A binder for this site on a Rhizobium globin has to cover exposed hydrophobic side chains on a mostly helical surface while accommodating the charged residues around them. Burying the former is generally favorable, but taking water away from a charge costs energy unless a polar partner replaces it.

Target sequence: MTPAQVERVQDSYSFIFAVGTPFILSFYDKLFEIDPTLRPLFRTDLAAQSEKLLMALTYVVKNLHDANRFLPIAEVIAKRHLTYGVKREDYFKVGQALIQSLDETLDRHFTPETHQAWLAAYTLLAGIMCDAAYGANDHDNQPAP

Starting antibody Fv: VH: QVQLQESGPGLVKPSETLSLTCTVSGFDISKSGIHWVRQAPGKGLEWLGVIIAQGISKYNTPFTSRLTISVDTSKNQFSLKLSSVTAADTAVYYCARSIMGGLDHWGQGTLVTVSS VL: EIVLTQSPDFQSVTPKEKVTITCRASQSVYDALHWYQQKPDQSPKLLIKHASTLMSGIPSRFSGSGSGTDFTLTINSLEAEDAATYYCQQASKSPLTFGQGTKLEIK

The two are predicted to dock like this:
Amino acid sequence: MTPAQVERVQDSYSFIFAVGTPFILSFYDKLFEIDPTLRPLFRTDLAAQSEKLLMALTYVVKNLHDANRFLPIAEVIAKRHLTYGVKREDYFKVGQALIQSLDETLDRHFTPETHQAWLAAYTLLAGIMCDAAYGANDHDNQPAP
Amino acid sequence: QVQLQESGPGLVKPSETLSLTCTVSGFDISKSGIHWVRQAPGKGLEWLGVIIAQGISKYNTPFTSRLTISVDTSKNQFSLKLSSVTAADTAVYYCARSIMGGLDHWGQGTLVTVSS
Amino acid sequence: EIVLTQSPDFQSVTPKEKVTITCRASQSVYDALHWYQQKPDQSPKLLIKHASTLMSGIPSRFSGSGSGTDFTLTINSLEAEDAATYYCQQASKSPLTFGQGTKLEIK
Repeated sequence: MTPAQVERVQDSYSFIFAVGTPFILSFYDKLFEIDPTLRPLFRTDLAAQSEKLLMALTYVVKNLHDANRFLPIAEVIAKRHLTYGVKREDYFKVGQALIQSLDETLDRHFTPETHQAWLAAYTLLAGIMCDAAYGANDHDNQPAP
Repeated sequence: QVQLQESGPGLVKPSETLSLTCTVSGFDISKSGIHWVRQAPGKGLEWLGVIIAQGISKYNTPFTSRLTISVDTSKNQFSLKLSSVTAADTAVYYCARSIMGGLDHWGQGTLVTVSS
Repeated sequence: EIVLTQSPDFQSVTPKEKVTITCRASQSVYDALHWYQQKPDQSPKLLIKHASTLMSGIPSRFSGSGSGTDFTLTINSLEAEDAATYYCQQASKSPLTFGQGTKLEIK
């Protein structure tokens, strides 16, 4: 990621954080629209849980320049999702839901440059999380996202 | 102490622009959303929009052509302008801070009457 | 947009009675439903966030329950100071919307 891309993610994330729960619930709605089979994996108190997710996202977004700071958290999150039954291919669906929710929430502020910055950030994080959860040798010749 | 205070004229003529200011203190405005909500006399609450200190905003759909919400971070002030007002815009106007989607601190409100 | 319908619109209540106010959403809002109290000539006050979490400083006689589309605010033993209008508000989807309000008066 370039420094400009990190800045775009951090600036737009300030609005995402201020919006809070509506963003998180929009994300889950879009994820479940993409794959309804994921719905049973999630609790019914999603709004109450959204505060913890926003805090974790805030930490990752603040530290996008310094992989040594966010890698340990990303690895913990990835291993926890394995216990929930999340698979490697689900990370692509998560990325789609994220981008759609950002588009809806940021509306006219979701410029092409901001879109590309978020794609770069997600691609970086998803790659790290997949490697932590499934290992590099568990790739089955599927294209990288 | 988290504080929000609305100010502006109490009377606005039809077809003119309603202008309000919300002055805030006691919290980090870079981490909070400031919402505008109005209440017509004897009626319920209507959400108008939200803004953050970085200037990113979102408006309730019926208001997108008439409403401007802005911020001056050097003064800790958020502003609302509503153009082309009618009697239907007569209301108490509130600013409020959000926490995770809940509006946990509200200003005292300011009544704006649209009358000739 | 998500429409919230409260019941009843108005209720005259004797002190010490249990009061139940309902809020129904036109589509699921999960648990992203907040309750506000507004006394005459005052700004709204957040009582309960996320359907059931009581805000700091709010008396324990207030409670909330529900998820999805059906929500309830309960006042277990009404005090005279609880005479107010109560609003539900969904925080699931923009635009944020409020119920039409429930006015409680003391008999």

All structures and binding outcomes here were computed, not measured. Numbering runs sequentially along each chain rather than following an antibody scheme, and each mutant was compared with the parent, meaning the best design up to that point.

At the start, heavy CDR-H2 covered target F15 and reached target R108, while heavy M100 in CDR-H3 lay against target F17, E51 and M55. In CDR-L1, light Y30 and D31 met the surface around target L25, D29 and A47.

Light S92K + light S94H, both in CDR-L3, gave a predicted gain. Light S92 had only grazed target P22 and L25, whereas the lysine rested on L25 and formed a salt bridge with target D29. Light S94 had no stable partner, but the histidine covered target V19 and P22. The longer side chains probably reached surface that serine could not, though their contributions were not separated. This mutant became the parent.

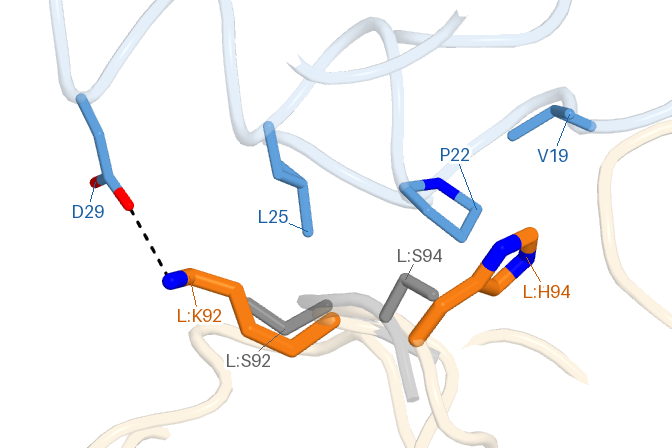
Light S92K + light S94H near target V19, P22, L25 and D29, with old side chains gray, new ones orange and target residues blue. Throughout, dashed lines are the polar contacts of just the one model drawn; a bond that most other predictions lack is treated as absent in the text.

Heavy S57R + light A91G left predicted binding about level. In CDR-H2, the arginine lost the serine's hydrogen bonds to target R108, plausibly through charge repulsion. Light residue 91 in CDR-L3 was marginal either way. Heavy V50 and I52 came off target F15, but I52 found target A18 and V19 and heavy K31 met target F17, which may have compensated. The parent was kept.

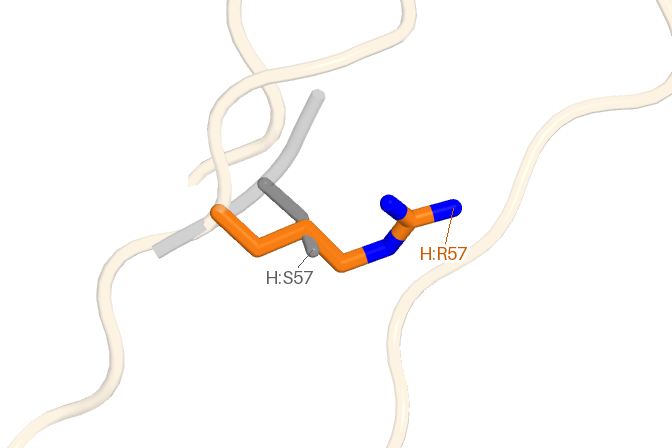
Heavy S57R, with the parent superimposed on the mutant's pose.

Heavy I52L + light Y30F produced a large predicted loss and was dropped. In CDR-H2, the leucine sat against target F17 and A18 instead of S14 and F15, and neighboring contacts with target F15, R108 and H109 were lost. The phenylalanine preserved the tyrosine's packing on target L25, D29 and L46, but had no hydroxyl to bond with D29. Either the altered loop fit or the missing hydrogen bond could have been responsible.

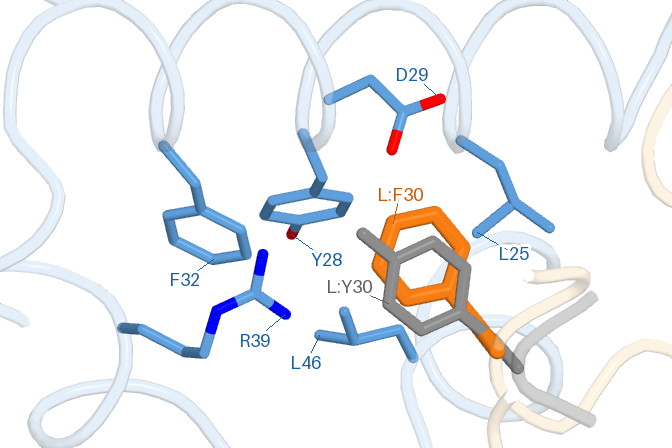
Light Y30F among target L25, Y28, D29, F32, R39 and L46.

With heavy K58Y + heavy M100N, the predicted loss was also large. Heavy K58 in CDR-H2 had donated a hydrogen bond to the target E104 backbone, while tyrosine merely brushed target F15 and T105. The asparagine kept a backbone bond to target T21 and added a hydrogen bond to target E51, but gave up methionine's contact with target F17 and L54. A short amide is probably a poor cover for those nonpolar residues. Neither mutation was retained.

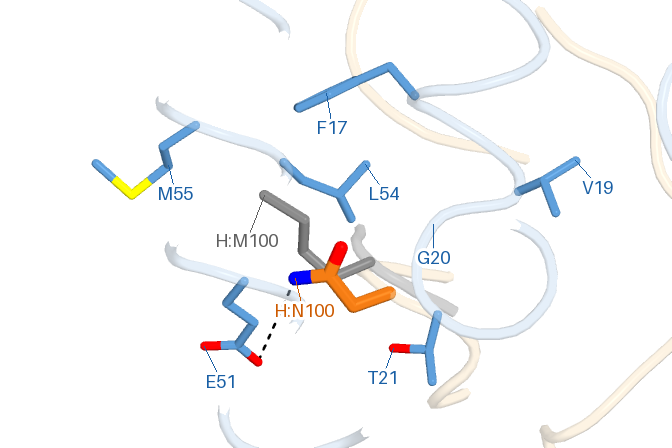
Heavy M100N with target F17, T21, E51, L54 and their neighbors.

Heavy K58N + light A32W was set aside after a large predicted loss. Light A32 in CDR-L1 had sat just within reach of target T21, L25 and A47, so tryptophan may have been too bulky. Asparagine may also have been too short to replace the lysine's bond to target E104. The mutant could not be placed reliably on the target, so both explanations remained guesses.

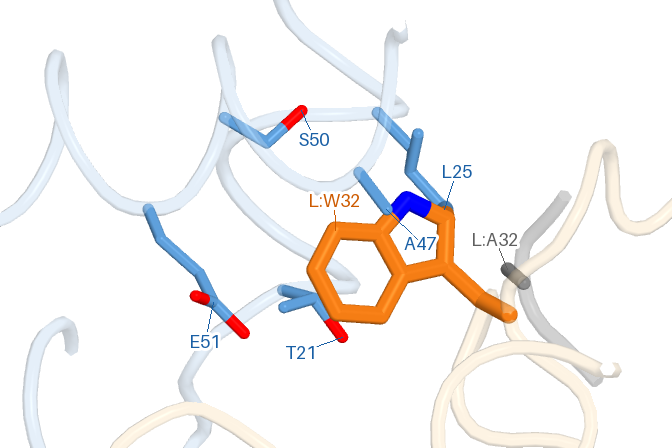
Light A32W beside target T21, L25, A47, S50 and E51.

Heavy Q54N alone brought a predicted gain and was carried forward. This CDR-H2 glutamine had only skimmed target S14, while the asparagine hydrogen bonded to the backbone of target D11. Removing one methylene apparently positioned the same amide better, outweighing the loss of a bond between light H50 and the target A47 backbone.

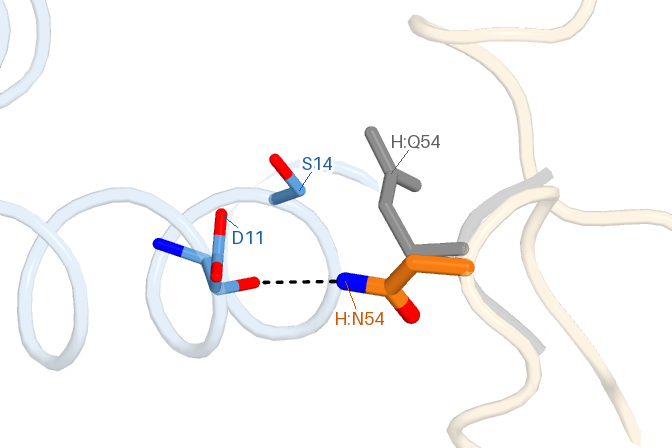
Heavy Q54N next to target D11 and S14.

Next door, heavy G55E led to a predicted loss. The glycine had made no lasting contact, and the glutamate settled against target F15. Heavy A53 joined it there, while heavy V50 and I52 left the ring and I52 moved to target A18 and V19. A similar shift had been tolerated earlier, so the cost may have come from putting an acid on a hydrophobic surface or losing glycine's backbone freedom. The glycine stayed.

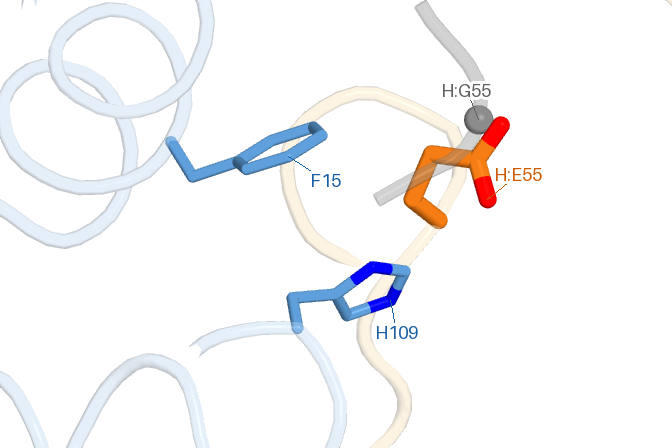
Heavy G55E with target F15 and H109.

For heavy Y59Q + light K92I, the result was a large predicted loss, and the parent stood. Heavy residue 59 in CDR-H2 remained at the fringe of target R108. The isoleucine still contacted target L25 but could not replace the salt bridge to target D29, suggesting that the lysine's charge mattered. However, heavy S57 also lost its backbone bond to target R108 and light H94 left target P22, so the blame could not be assigned cleanly.

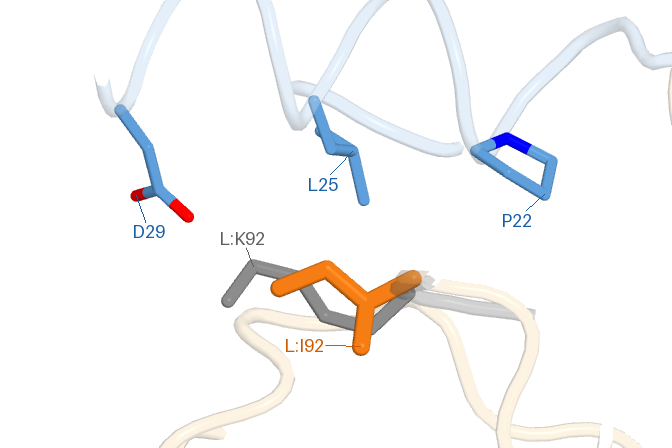
Light K92I near target P22, L25 and D29.

Heavy S57D + heavy G102I yielded a predicted gain and became the new parent. The serine had hydrogen bonded to target R108 and H109. Aspartate made a salt bridge with the arginine and held the histidine through both backbone and side chain, a natural match for this basic loop. In CDR-H3, the isoleucine made glancing contact with target E51 where glycine had no steady partner, and heavy G101 gained a backbone bond to target A18. Either mutation could have contributed.

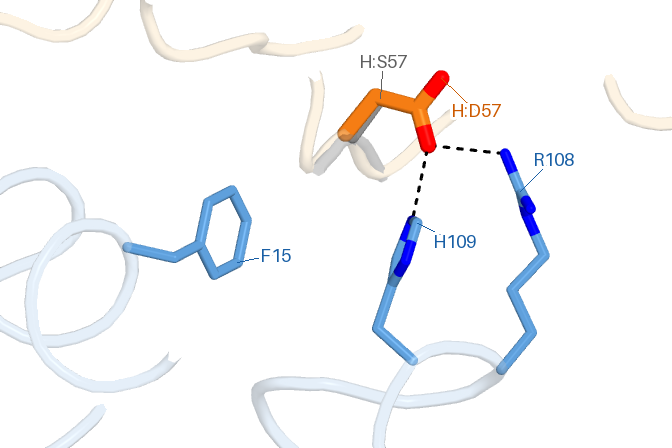
Heavy S57D alongside target F15, R108 and H109.

Heavy I52T + light H94V made little predicted difference and was not adopted. Threonine kept target F15 but stopped packing against S14, and valine kept target P22 but released V19. Meanwhile, heavy N54 bonded to target S14, and heavy I99 and M100 made new contacts with target F17. The smaller, beta-branched side chains seemed adequate with that compensation.

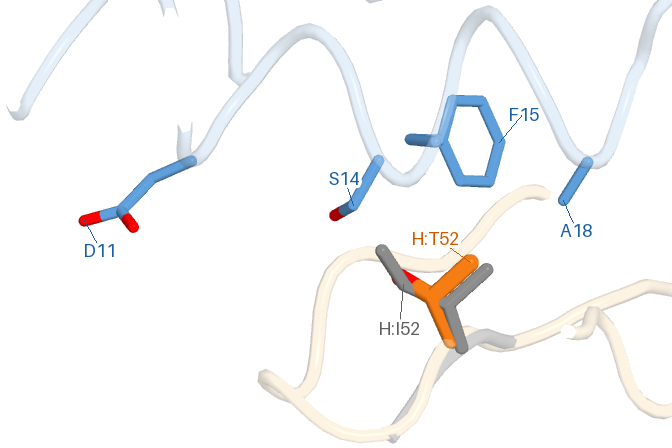
Heavy I52T amid target D11, S14, F15 and A18.

Light K49N, a framework mutation, was predicted to be about neutral. The lysine's salt bridge to target E51 disappeared, and asparagine found no consistent partner. That ion pair may have barely repaid the cost of desolvating it. The parent kept its lysine.

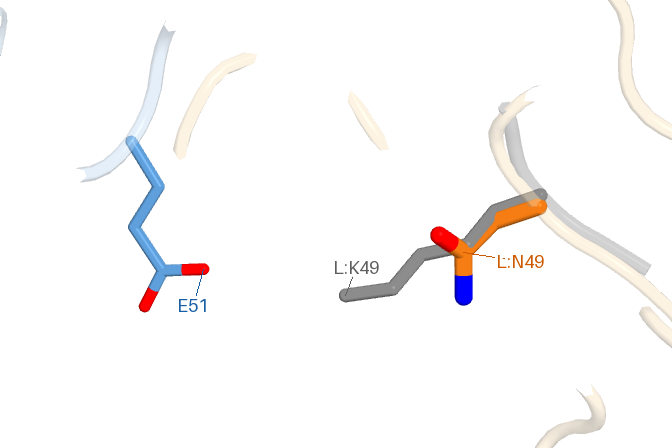
Light K49N and target E51.

Heavy I52L + light D31M caused a large predicted loss and was discarded. This time the leucine retained target S14 and F15 and added A18. Light D31 had hydrogen bonded to the backbone of target L46, A47 and A48, at the start of a helix where exposed NH groups suit a carboxylate. Methionine touched only target D45, and light Y30 slipped off target L46. The lost helix capping looked the likelier cause, although both mutants containing heavy I52L fared badly.

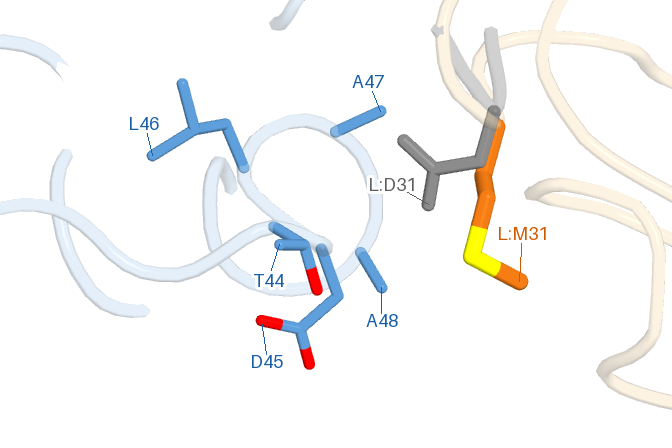
Light D31M by the target segment from T44 to A48.

Heavy D57E + heavy K58F came out as a predicted loss, so neither was kept. Glutamate preserved the salt bridge to target R108 and the side-chain bond to target H109, but the bond from its own backbone was gone. Phenylalanine leaned on target D107 in place of the lysine's bonds to the target E104 and T105 backbone. The added packing probably failed to make up for those polar contacts.

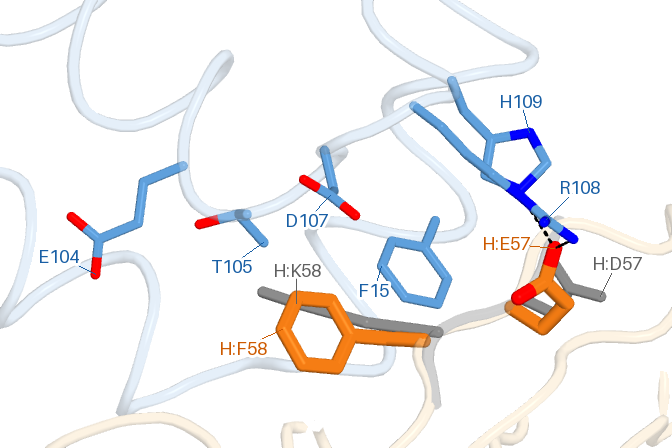
Heavy D57E + heavy K58F with target F15, E104, T105, D107, R108 and H109.

Heavy S32R + heavy D57I showed a large predicted loss and was rejected. In CDR-H1, the serine had grazed target A18, and arginine did little more, brushing F17 as well. Isoleucine forfeited the aspartate's interactions with target R108 and H109, and heavy V50 and I52 again left target F15. Losing the acid was a plausible cause, but the earlier heavy S57R mutant had tolerated an unengaged position 57, so heavy R32 may have shared the cost.

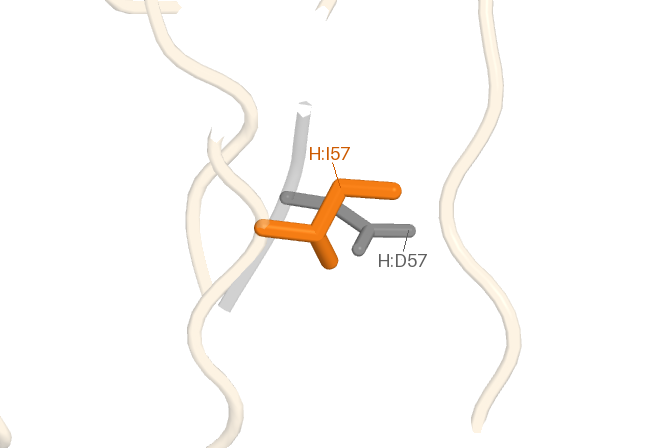
Heavy D57I, with the parent overlaid on the mutant's pose.

The best design carried heavy Q54N + S57D + G102I and light S92K + S94H. It showed a large predicted gain over the start, with a confidently modelled interface.

Its sequence: VH: QVQLQESGPGLVKPSETLSLTCTVSGFDISKSGIHWVRQAPGKGLEWLGVIIANGIDKYNTPFTSRLTISVDTSKNQFSLKLSSVTAADTAVYYCARSIMGILDHWGQGTLVTVSS VL: EIVLTQSPDFQSVTPKEKVTITCRASQSVYDALHWYQQKPDQSPKLLIKHASTLMSGIPSRFSGSGSGTDFTLTINSLEAEDAATYYCQQAKKHPLTFGQGTKLEIK

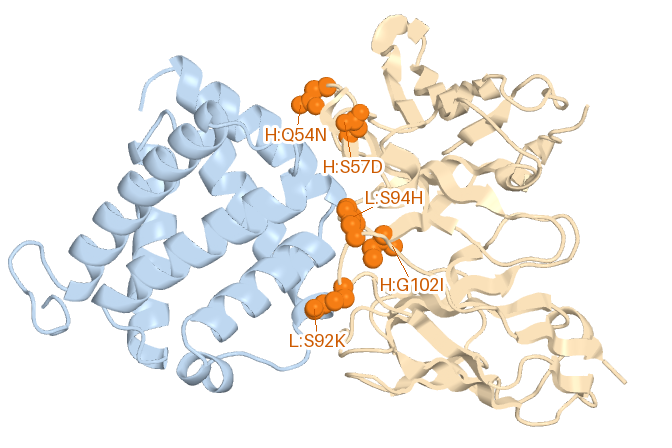
The whole complex, with the target pale blue, the binder pale orange and side chains that differ from the start as orange spheres.

On the heavy chain, the predictions favored nonpolar V50, I52 and I56 around target F15, with threonine tolerated at 52 in one pairing, and methionine at 100 over target F17 and L54. Around these, they favored polar groups of suitable reach: heavy N54 for the target D11 backbone, heavy D57 for target R108 and H109 (introduced together with heavy I102), and heavy K58 for the target E104 and T105 backbone.

On the light chain, they favored Y30 and K92, which combined packing on target L25 with a polar tip for target D29, along with D31 at the target helix start and a side chain at 94 able to reach target P22. The light K49 salt bridge appeared dispensable. They disfavored glutamate at heavy 55 and, on the weaker evidence of paired mutations, leucine at heavy 52, great bulk at light 32, a short polar residue at heavy 100, and hydrophobic replacements for the side chains that bonded to the target's charges and exposed backbone.